Engineer: The starting design is a nanobody against an HTH OST-type domain-containing protein from Pseudomonadota.

Target: MIDANIPRLAVFIDGDNVSAAYAEVILEEIASFGEISLRRIYGDFSSSRMNRWSDNQVQFGIVAQHVPSTTTGKNASDIALVIDAIDQLHSGLYDGFFIVSSDGDYTRLAHRIREEGVHVYGIGERKTPEAFRMACKRFIYIENLLPKAEDAKTGPAVEKADLNFAYNRIRTALRAVNDGNGEVHLSQVVQELNKRYPDFDPRSFGKKRLLELIEEISKFKVTKQGNVVFVQEKVKQK

Starting nanobody: QVQLQESGGGLVQAGGSLRLSCAASGSISDDDVVGWYRQAPGKQREFVAISFKGELTYAGSVKGRFTISRDNAKNTVYLQMNSLEPEDTAVYYCNVFKDWDVYWGQGTQVTVSA

Here is the predicted structure of the unmutated complex.
């Protein structure tokens, strides 16, 4: 194994719209995608919301860009983030960009990064604009990264309507890659789900892995052949 | 596609003033973001001022002392720097964000002596 390249990642944090309490879990999640070579946060550090980000700058090596808020409803820190991201895109140094924001609409930025053939990923809370989430290669909900989400998930948290939502998305992906006989490699289902639904995540349904979620949905059949897993829609027999 | 050239830097005593100019080779409109950044030795380039659709934003360290302005008819951006302090010593860069691309000038040195 010679010349294995770990993806180099640039991380841009919209600090006015992301709590500093999430810094560690966010950076740990991003690190699973590659090596974080650049970490920058943008925001108005005179606000109380930003006070805790000052502590995180030292602890996590995050470079801060202070941009005072305006009274006109426009967010100058969003502009500064976008300019810096485009500048770094032109450097050619990074394989992937993470945009961390719960409320900003970075749809145009995401499209611009993808036009250069660079991966763009989003991380934010569920309130993040849909257009931005769908513009990303993957979008990760902060709610799925919090420790208590894993511990809280045996009870009533997964409603029947939520499982219907999961079923419909998985079924659509399965049918899109089905080659006629109904069985599809699990890995193909994962790839198609990510392609169609960047924000689809088994953790939203209380499961760590897609296979575990599929096994909970009675309309699917799972078949294991050695180390390979297949999935198909069940057909009622007469 | 847009070329930027700064001028007006130099040596000035603390408490003095300088006016920087940035000439652009292409047209600049209010829809374009223009700004000034600076880089002191051993530090990363930092935000100084931005102008976008009539809104002006300044770094806290320069607010009240520096004024960004623009003359779109002349394709020129200005930075008026008053009450200069030694901590303002840096290379100052003009910046334009236009049509989802970023353009930088070559920079002009500002040195503020005690």
């Amino acid at each position: 194994m010679i010349d294995a390249n770990i993806p180099r990642l640039a991380v841009f944090i919209d600090g006015d719209n992301v709590s500093a309490a999430y810094a560690e879990v966010i950076l740990e999640e991003i690190a699973s995608f590659g090596e974080i070579s650049l970490r920058r946060i943008y925001g108005d550090f005179s606000s109380s919301r930003m006070n805790r980000w000052s502590d995180n700058q030292v602890q996590f090596g995050i470079v801060a860009q202070h941009v005072p808020s305006t009274t006109t409803g426009k967010n100058a820190s969003d502009i500064a983030l976008v300019i810096d991201a485009i500048d770094q895109l032109h450097s050619g140094l990074y394989d992937g960009f993470f945009i961390v924001s719960s409320d900003g609409d970075y749809t145009r930025l995401a499209h611009r990064i993808r036009e250069e053939g660079v991966h763009v990923y989003g991380i934010g809370e569920r309130k993040t604009p849909e257009a931005f989430r769908m513009a990303c290669k993957r979008f990760i909900y902060i709610e799925n990264l919090l420790p208590k989400a894993e511990d809280a998930k045996t009870g009533p948290a997964v409603e029947k309507a939520d499982l219907n939502f999961a079923y419909n998305r998985i079924r659509t992906a399965l049918r899109a890659v089905n080659d006629g006989n109904g069985e599809v490699h699990l890995s193909q289902v994962v790839q198609e789900l990510n392609k169609r639904y960047p924000d689809f995540d088994p953790r939203s349904f209380g499961k760590k892995r897609l296979l575990e979620l599929i096994e909970e949905i009675s309309k699917f059949k799972v078949t294991k052949q050695g180390n390979v897993v297949f999935v198909q829609e069940k057909v009622k027999q007469k | 596609q847009v070329q930027l050239q700064e001028s007006g830097g130099g040596l000035v005593q603390a408490g003095g003033s300088l006016r920087l100019s940035c000439a652009a080779s292409g047209s600049i409109s209010d829809d374009d973001v223009v700004g000034w950044y600076r880089q002191a030795p051993g530090k990363q380039r930092e935000f100084v001022a931005i102008s976008f659709k009539g809104e002006l934003t300044y770094a806290g360290s320069v607010k009240g002392r520096f004024t960004i302005s623009r003359d779109n008819a002349k394709n020129t951006v200005y930075l008026q720097m008053n009450s200069l302090e030694p901590e303002d010593t840096a290379v100052y860069y003009c910046n334009v964000f236009k049509d989802w691309d970023v353009y930088w000038g070559q920079g002009t040195q500002v040195t503020v002596s005690a």

How does it sit?

Analyst: Every structure and outcome here is computed, and none rests on a binding measurement. With residues numbered sequentially along each chain, the binder's Val33, Phe52, Phe97 and Val102 cover a hydrophobic helical face formed by the target's Ile79, Val82, Ile83 and Ile86. In CDR3, Trp100 and Asp101 reach a second helix around the target's Arg112. In CDR2, Glu55 hydrogen-bonds to Thr72 in a target loop.

Engineer: Would the binder mutation Ile50 to Phe be a gain or a loss for binding?

Analyst: A predicted gain. Ile50, in CDR2, has no stable contact, whereas Phe rests against the target's Ile79, and the binder's framework Phe47 now meets the target's Val67. The longer ring probably fills a hydrophobic gap. This variant becomes the incumbent.

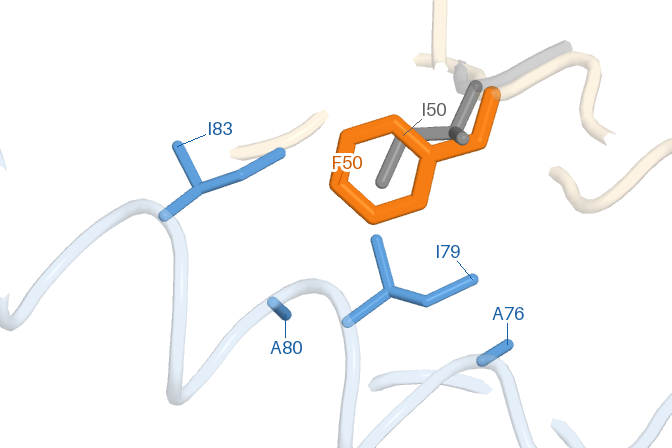
Ile50 to Phe near the target's Ala76, Ile79, Ala80 and Ile83, with the old side chain gray, the new one orange and target residues blue. These views use one predicted model apiece and draw its polar contacts as dashes; the text follows the consensus of the predictions, so the two can differ.

Engineer: How would Phe97 to Leu change the binder's engagement with the target?

Analyst: It leaves predicted engagement about unchanged, so the incumbent stays. Leu keeps the target's Val82 and Ile83 but gives up Ile86, and the binder's Trp104 stops leaning on the target's Asp87. An aromatic ring seems dispensable here.

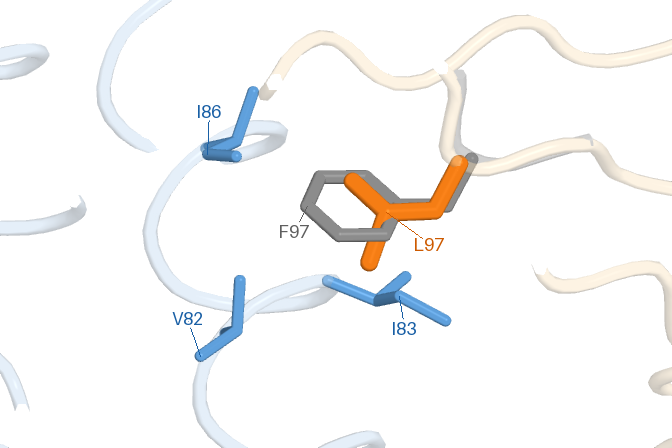
Phe97 to Leu beside the target's Val82, Ile83 and Ile86.

Engineer: Does binding rise after Glu55 to Leu, Leu56 to Trp, Phe97 to Ala and Val102 to Ala?

Analyst: No, predicted binding falls sharply. The variant has no reliable placement, so its contacts are unknown. It removes Glu55's ability to hydrogen-bond to the target's Thr70 and Thr72 and shrinks two side chains covering Ile83 and Ile86, but the blame cannot be divided.

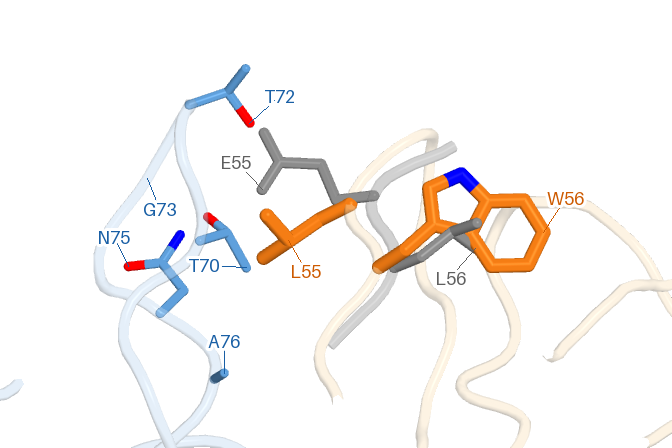
Glu55 to Leu and Leu56 to Trp, laid onto the earlier pose near the target's Thr70, Thr72 and Ala76.

Engineer: Would Leu56 to Ile be a gain or a loss?

Analyst: Neither one, by prediction, and Leu stays. Both side chains only graze the target's Thr70, so moving the branch point probably alters little that the target encounters.

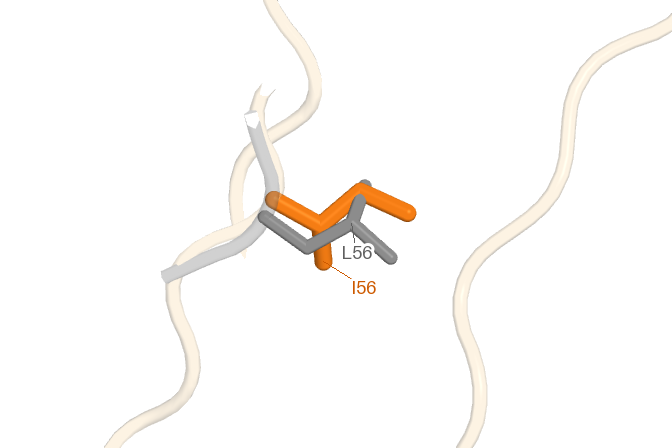
Leu56 to Ile, with no target residue close enough to be drawn.

Engineer: How would Val33 to Ala, Phe52 to Gly, Glu55 to Asn and Thr57 to Glu change engagement?

Analyst: They greatly weaken modelled engagement. Ala33 and Gly52 hardly reach the target's Ile79, though the binder's Lys53 moves against it. Asn55 trades the threonine hydrogen bonds for contact with the target's Ala76, Glu57 shifts from Thr70 to Pro68, and the binder's Phe47 leaves Val67. Thinner hydrophobic cover and a looser hold on the loop may both contribute.

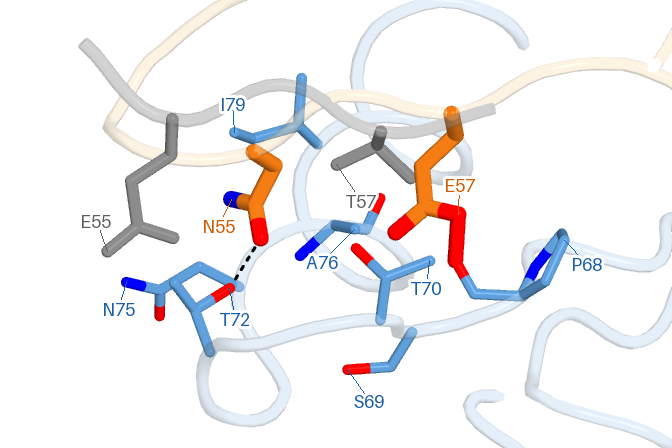
Glu55 to Asn and Thr57 to Glu near the target's Pro68, Thr70, Thr72 and Ala76.

Engineer: Does binding rise after Asp101 to Thr?

Analyst: No, it is predicted to stay about flat, and Asp remains. Asp101 has a hydrogen bond to the target's His90 and a salt bridge with Arg112. Thr simply rests on His90, while the binder's Trp100 adds contact with the target's Ile86. Either the new packing compensates or those polar bonds are worth little.

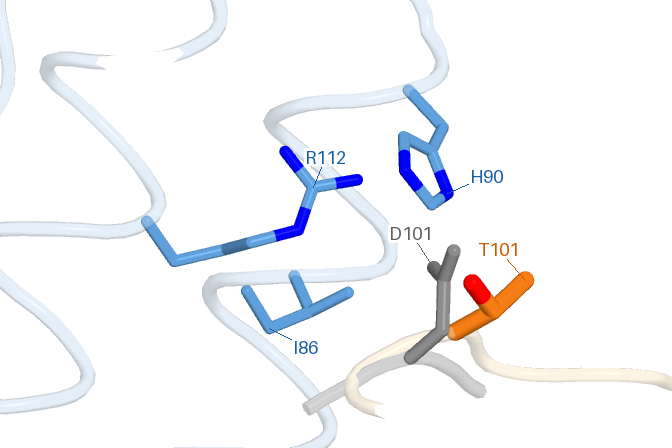
Asp101 to Thr beside the target's Ile86, His90 and Arg112.

Engineer: Would Val102 to Tyr be a gain or a loss?

Analyst: A large predicted loss. Val102 nestles against the target's Ile83 and Ile86, and with Tyr the binder has no dependable placement. The likely reason is that this snug, nonpolar spot cannot take a bulky ring with a hydroxyl.

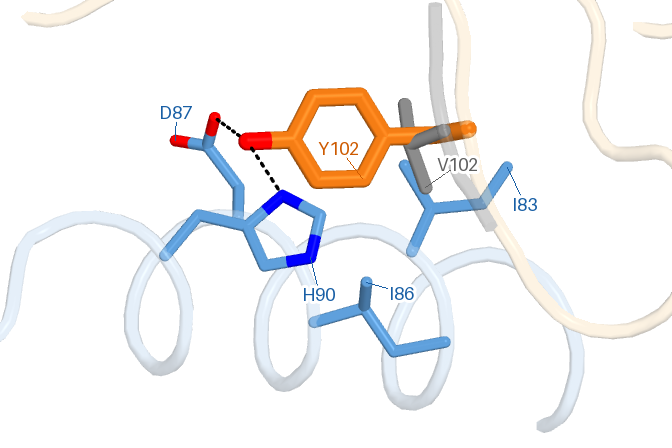
Val102 to Tyr among the target's Ile83, Ile86, Asp87 and His90.

Engineer: How would Asn95 to Asp change engagement?

Analyst: It weakens predicted engagement. Both residues, at the base of CDR3, only skim the target's Ile83, so the contacts don't explain it. A negative charge beside a hydrophobic face may be costly to shield from water.

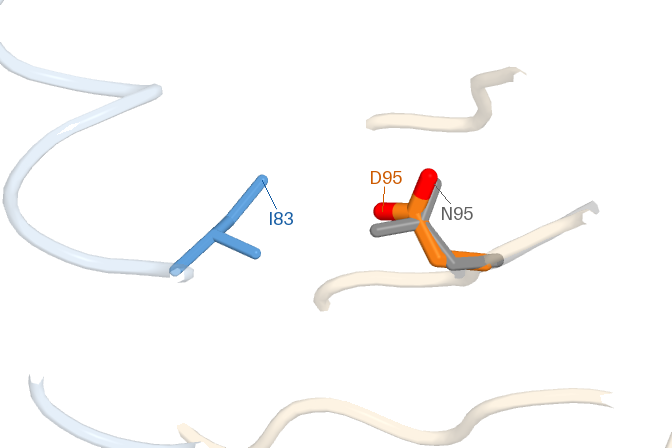
Asn95 to Asp near the target's Ile83.

Engineer: Does binding rise after Val33 to Met, Phe52 to Ser, Glu55 to Lys and Tyr58 to Asn?

Analyst: No, it is expected to fall steeply, and no trustworthy arrangement emerges. The variant alters two side chains lying on the target's Ile79, reverses the charge facing the threonine loop and replaces a marginal neighbor of Pro68. No single mutation can be singled out.

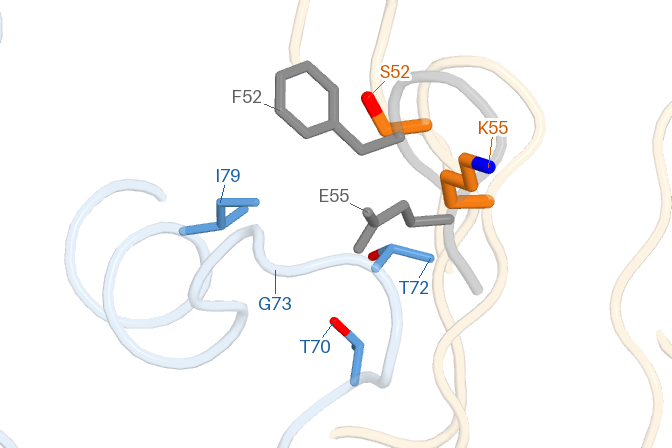
Glu55 to Lys and Phe52 to Ser near the target's Thr70, Thr72, Gly73 and Ile79.

Engineer: Would Phe50 to Tyr, Leu56 to Gly, Tyr58 to His and Asp101 to Leu be a gain or a loss?

Analyst: A predicted loss. Tyr50 keeps the target's Ile79 and hydrogen-bonds to the backbone of Ala76, while positions 56 and 58 stay peripheral. Leu101 gives up the bonds to the target's His90 and Arg112. The binder's Trp100 gains Ile86 but loses its backbone bond to Arg112, its Arg45 loses a salt bridge with Asp87, and its Thr57 leaves Ala76. These scattered losses may outweigh the new bond.

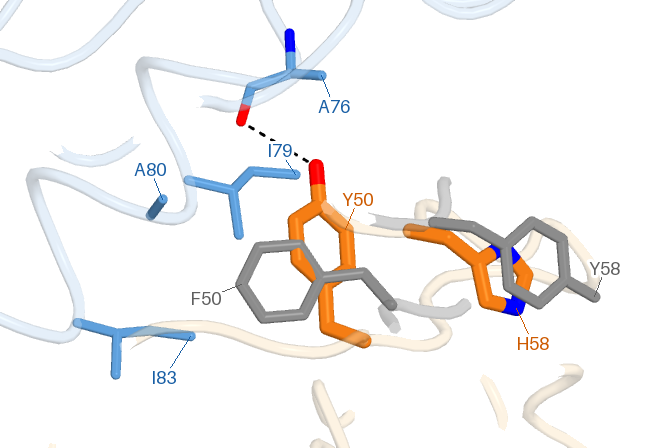
Phe50 to Tyr and Tyr58 to His, with the target's Ala76, Ile79, Ala80 and Ile83.

Engineer: How would Glu55 to Leu alone change engagement?

Analyst: It weakens modelled engagement. Glu hydrogen-bonds to the target's Thr70 and Thr72, whereas Leu only brushes them, suggesting that this loop prefers a polar partner. The drop is smaller than in the earlier group containing Leu55, so the other mutations there probably added harm.

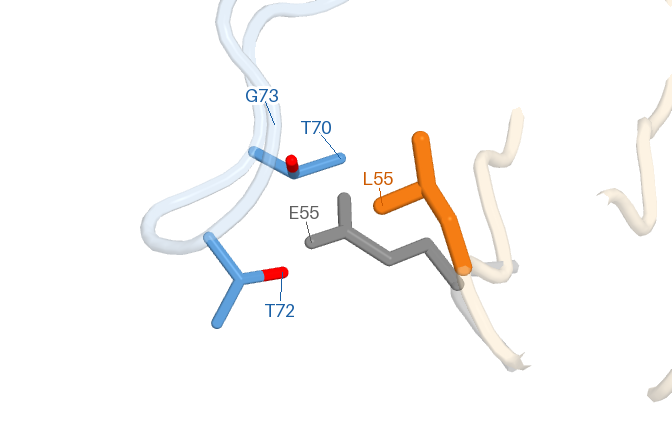
Glu55 to Leu beside the target's Thr70, Thr72 and Gly73.

Engineer: Does binding rise after Phe52 to His, Leu56 to Ile, Tyr58 to Asp and Trp100 to Met?

Analyst: Yes, predicted binding rises, and all four mutations enter the incumbent. Met100 lets go of the target's Val82 but keeps Arg108, Leu109 and Arg112, including the backbone hydrogen bond. His52 eases away from Ile79, and positions 56 and 58 remain marginal. Flexible Met may suit the arginine stems, but the contacts don't explain the gain, and only Ile56, neutral earlier, has a result of its own.

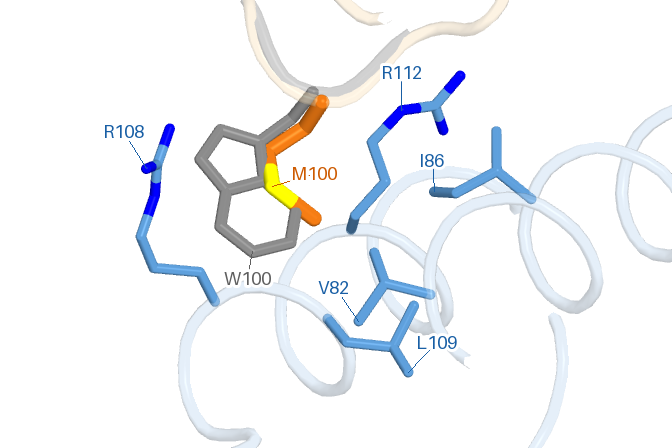
Trp100 to Met among the target's Val82, Ile86, Arg108, Leu109 and Arg112.

Engineer: Would Phe50 to Ile, Glu55 to Asp, Ile56 to Leu and Phe97 to Leu be a gain or a loss?

Analyst: Neither one in the predictions, so the incumbent holds. Ile50 now reaches the target's Ile79, which may make the ring less necessary. Asp55 touches Thr72 without hydrogen-bonding, and Leu56 stays at the fringe. Leu97 keeps only Ile83, while the binder's Met100 picks up Val82.

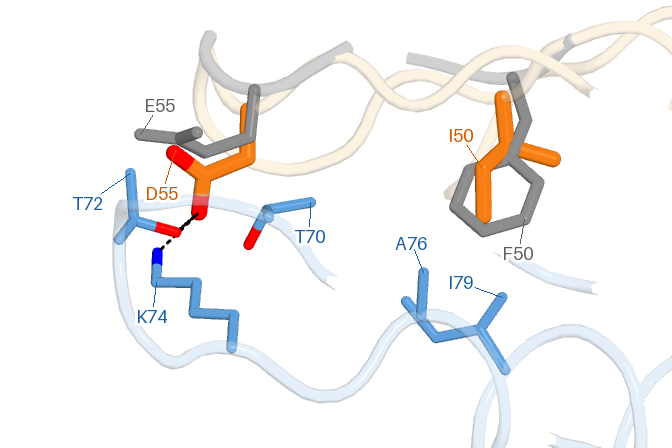
Phe50 to Ile and Glu55 to Asp near the target's Thr70, Thr72, Lys74, Ala76 and Ile79.

Engineer: How would Glu55 to Thr, Asp58 to Leu, Phe97 to Ala and Val102 to Phe change engagement?

Analyst: They severely weaken predicted engagement and leave the binder's placement uncertain. A ring at 102 recalls the Tyr result, but Ala97 also strips cover from the target's Val82, Ile83 and Ile86, and Thr55 removes the acid facing Thr72. The cause may be shared.

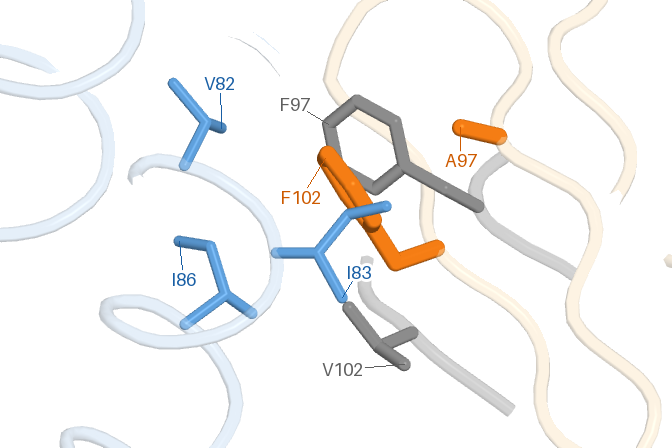
Val102 to Phe and Phe97 to Ala beside the target's Val82, Ile83 and Ile86.

Engineer: Does binding rise after Ile56 to Gln, Ala59 to Ile and Phe97 to Leu?

Analyst: Yes, modelled binding rises, and this variant becomes the incumbent. Gln56 and Ile59 only skirt the target's loop, and Leu97 holds Val82 and Ile83 without Ile86. Elsewhere, the binder's Tyr37 meets Ile83, its Glu55 forms a salt bridge with Lys74, and its Thr57 leaves Ala76 and hydrogen-bonds to Pro68's backbone. Leu97 alone was neutral earlier, so the combination may seat CDR2 better.

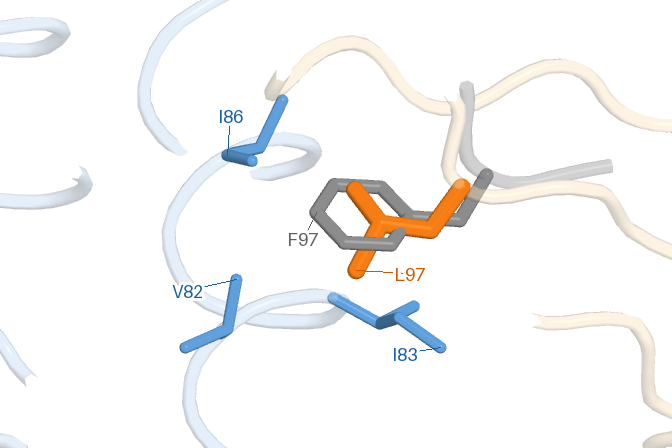
Phe97 to Leu with the target's Val82, Ile83 and Ile86.

Engineer: Would Val33 to Leu, Thr57 to Ile and Asp58 to Val be a gain or a loss?

Analyst: A large predicted loss. Ile57 still lies against the target's Pro68 and Thr70 but lacks the hydroxyl for bonding to the backbone of Pro68 and Ser69. Leu33 gains Ile79, Val58 stays marginal, and the binder's Trp104 leans on Asp87. However, its Tyr37 leaves Ile83 and its Phe47 leaves Val67 and Pro68. The missing hydroxyl is a plausible cause, though not an isolated one.

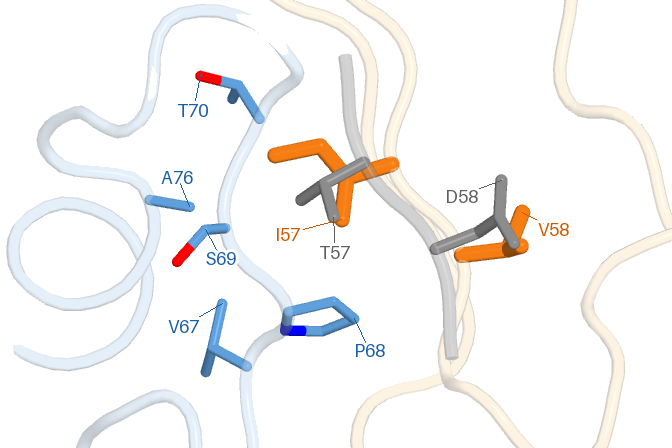
Thr57 to Ile and Asp58 to Val along the target's Val67, Pro68, Ser69 and Thr70.

Engineer: Which design is best overall?

Analyst: The incumbent carrying Phe50, His52, Gln56, Asp58, Ile59, Leu97 and Met100. It is predicted to bind far better than the start, with a confidently modelled interface.

Final nanobody: QVQLQESGGGLVQAGGSLRLSCAASGSISDDDVVGWYRQAPGKQREFVAFSHKGEQTDIGSVKGRFTISRDNAKNTVYLQMNSLEPEDTAVYYCNVLKDMDVYWGQGTQVTVSA

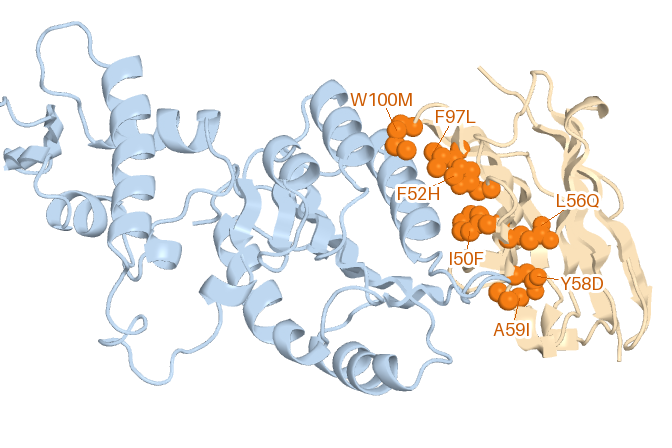
The whole final complex, with the target pale blue, the binder pale orange and side chains that differ from the start as orange spheres.

Engineer: What does this target want from a binder?

Analyst: The predictions favor well-fitted hydrophobic cover on the helical face: Phe50 on the target's Ile79, Leu or Phe at 97 on Val82 and Ile83, and compact Val102 on Ile83 and Ile86. Met100 extends that cover to Arg108, Leu109 and Arg112. The binder's framework joins in, with Phe47 on the target's Val67 and Pro68, Tyr37 on Ile83, and Arg45 and Trp104 bonding to Asp87.

At the target's loop they favor polar partners: an acid at binder position 55 facing Thr70, Thr72 and Lys74, and probably Thr57's hydroxyl against the backbone. Position 56 accepts several side chains, and 101 tolerates Thr. They disfavor Tyr at 102, Asp at 95 and Leu at 55. Ala at 97 or 102, Phe at 102 and Ile at 57 also look risky, though that evidence comes only from combined mutations.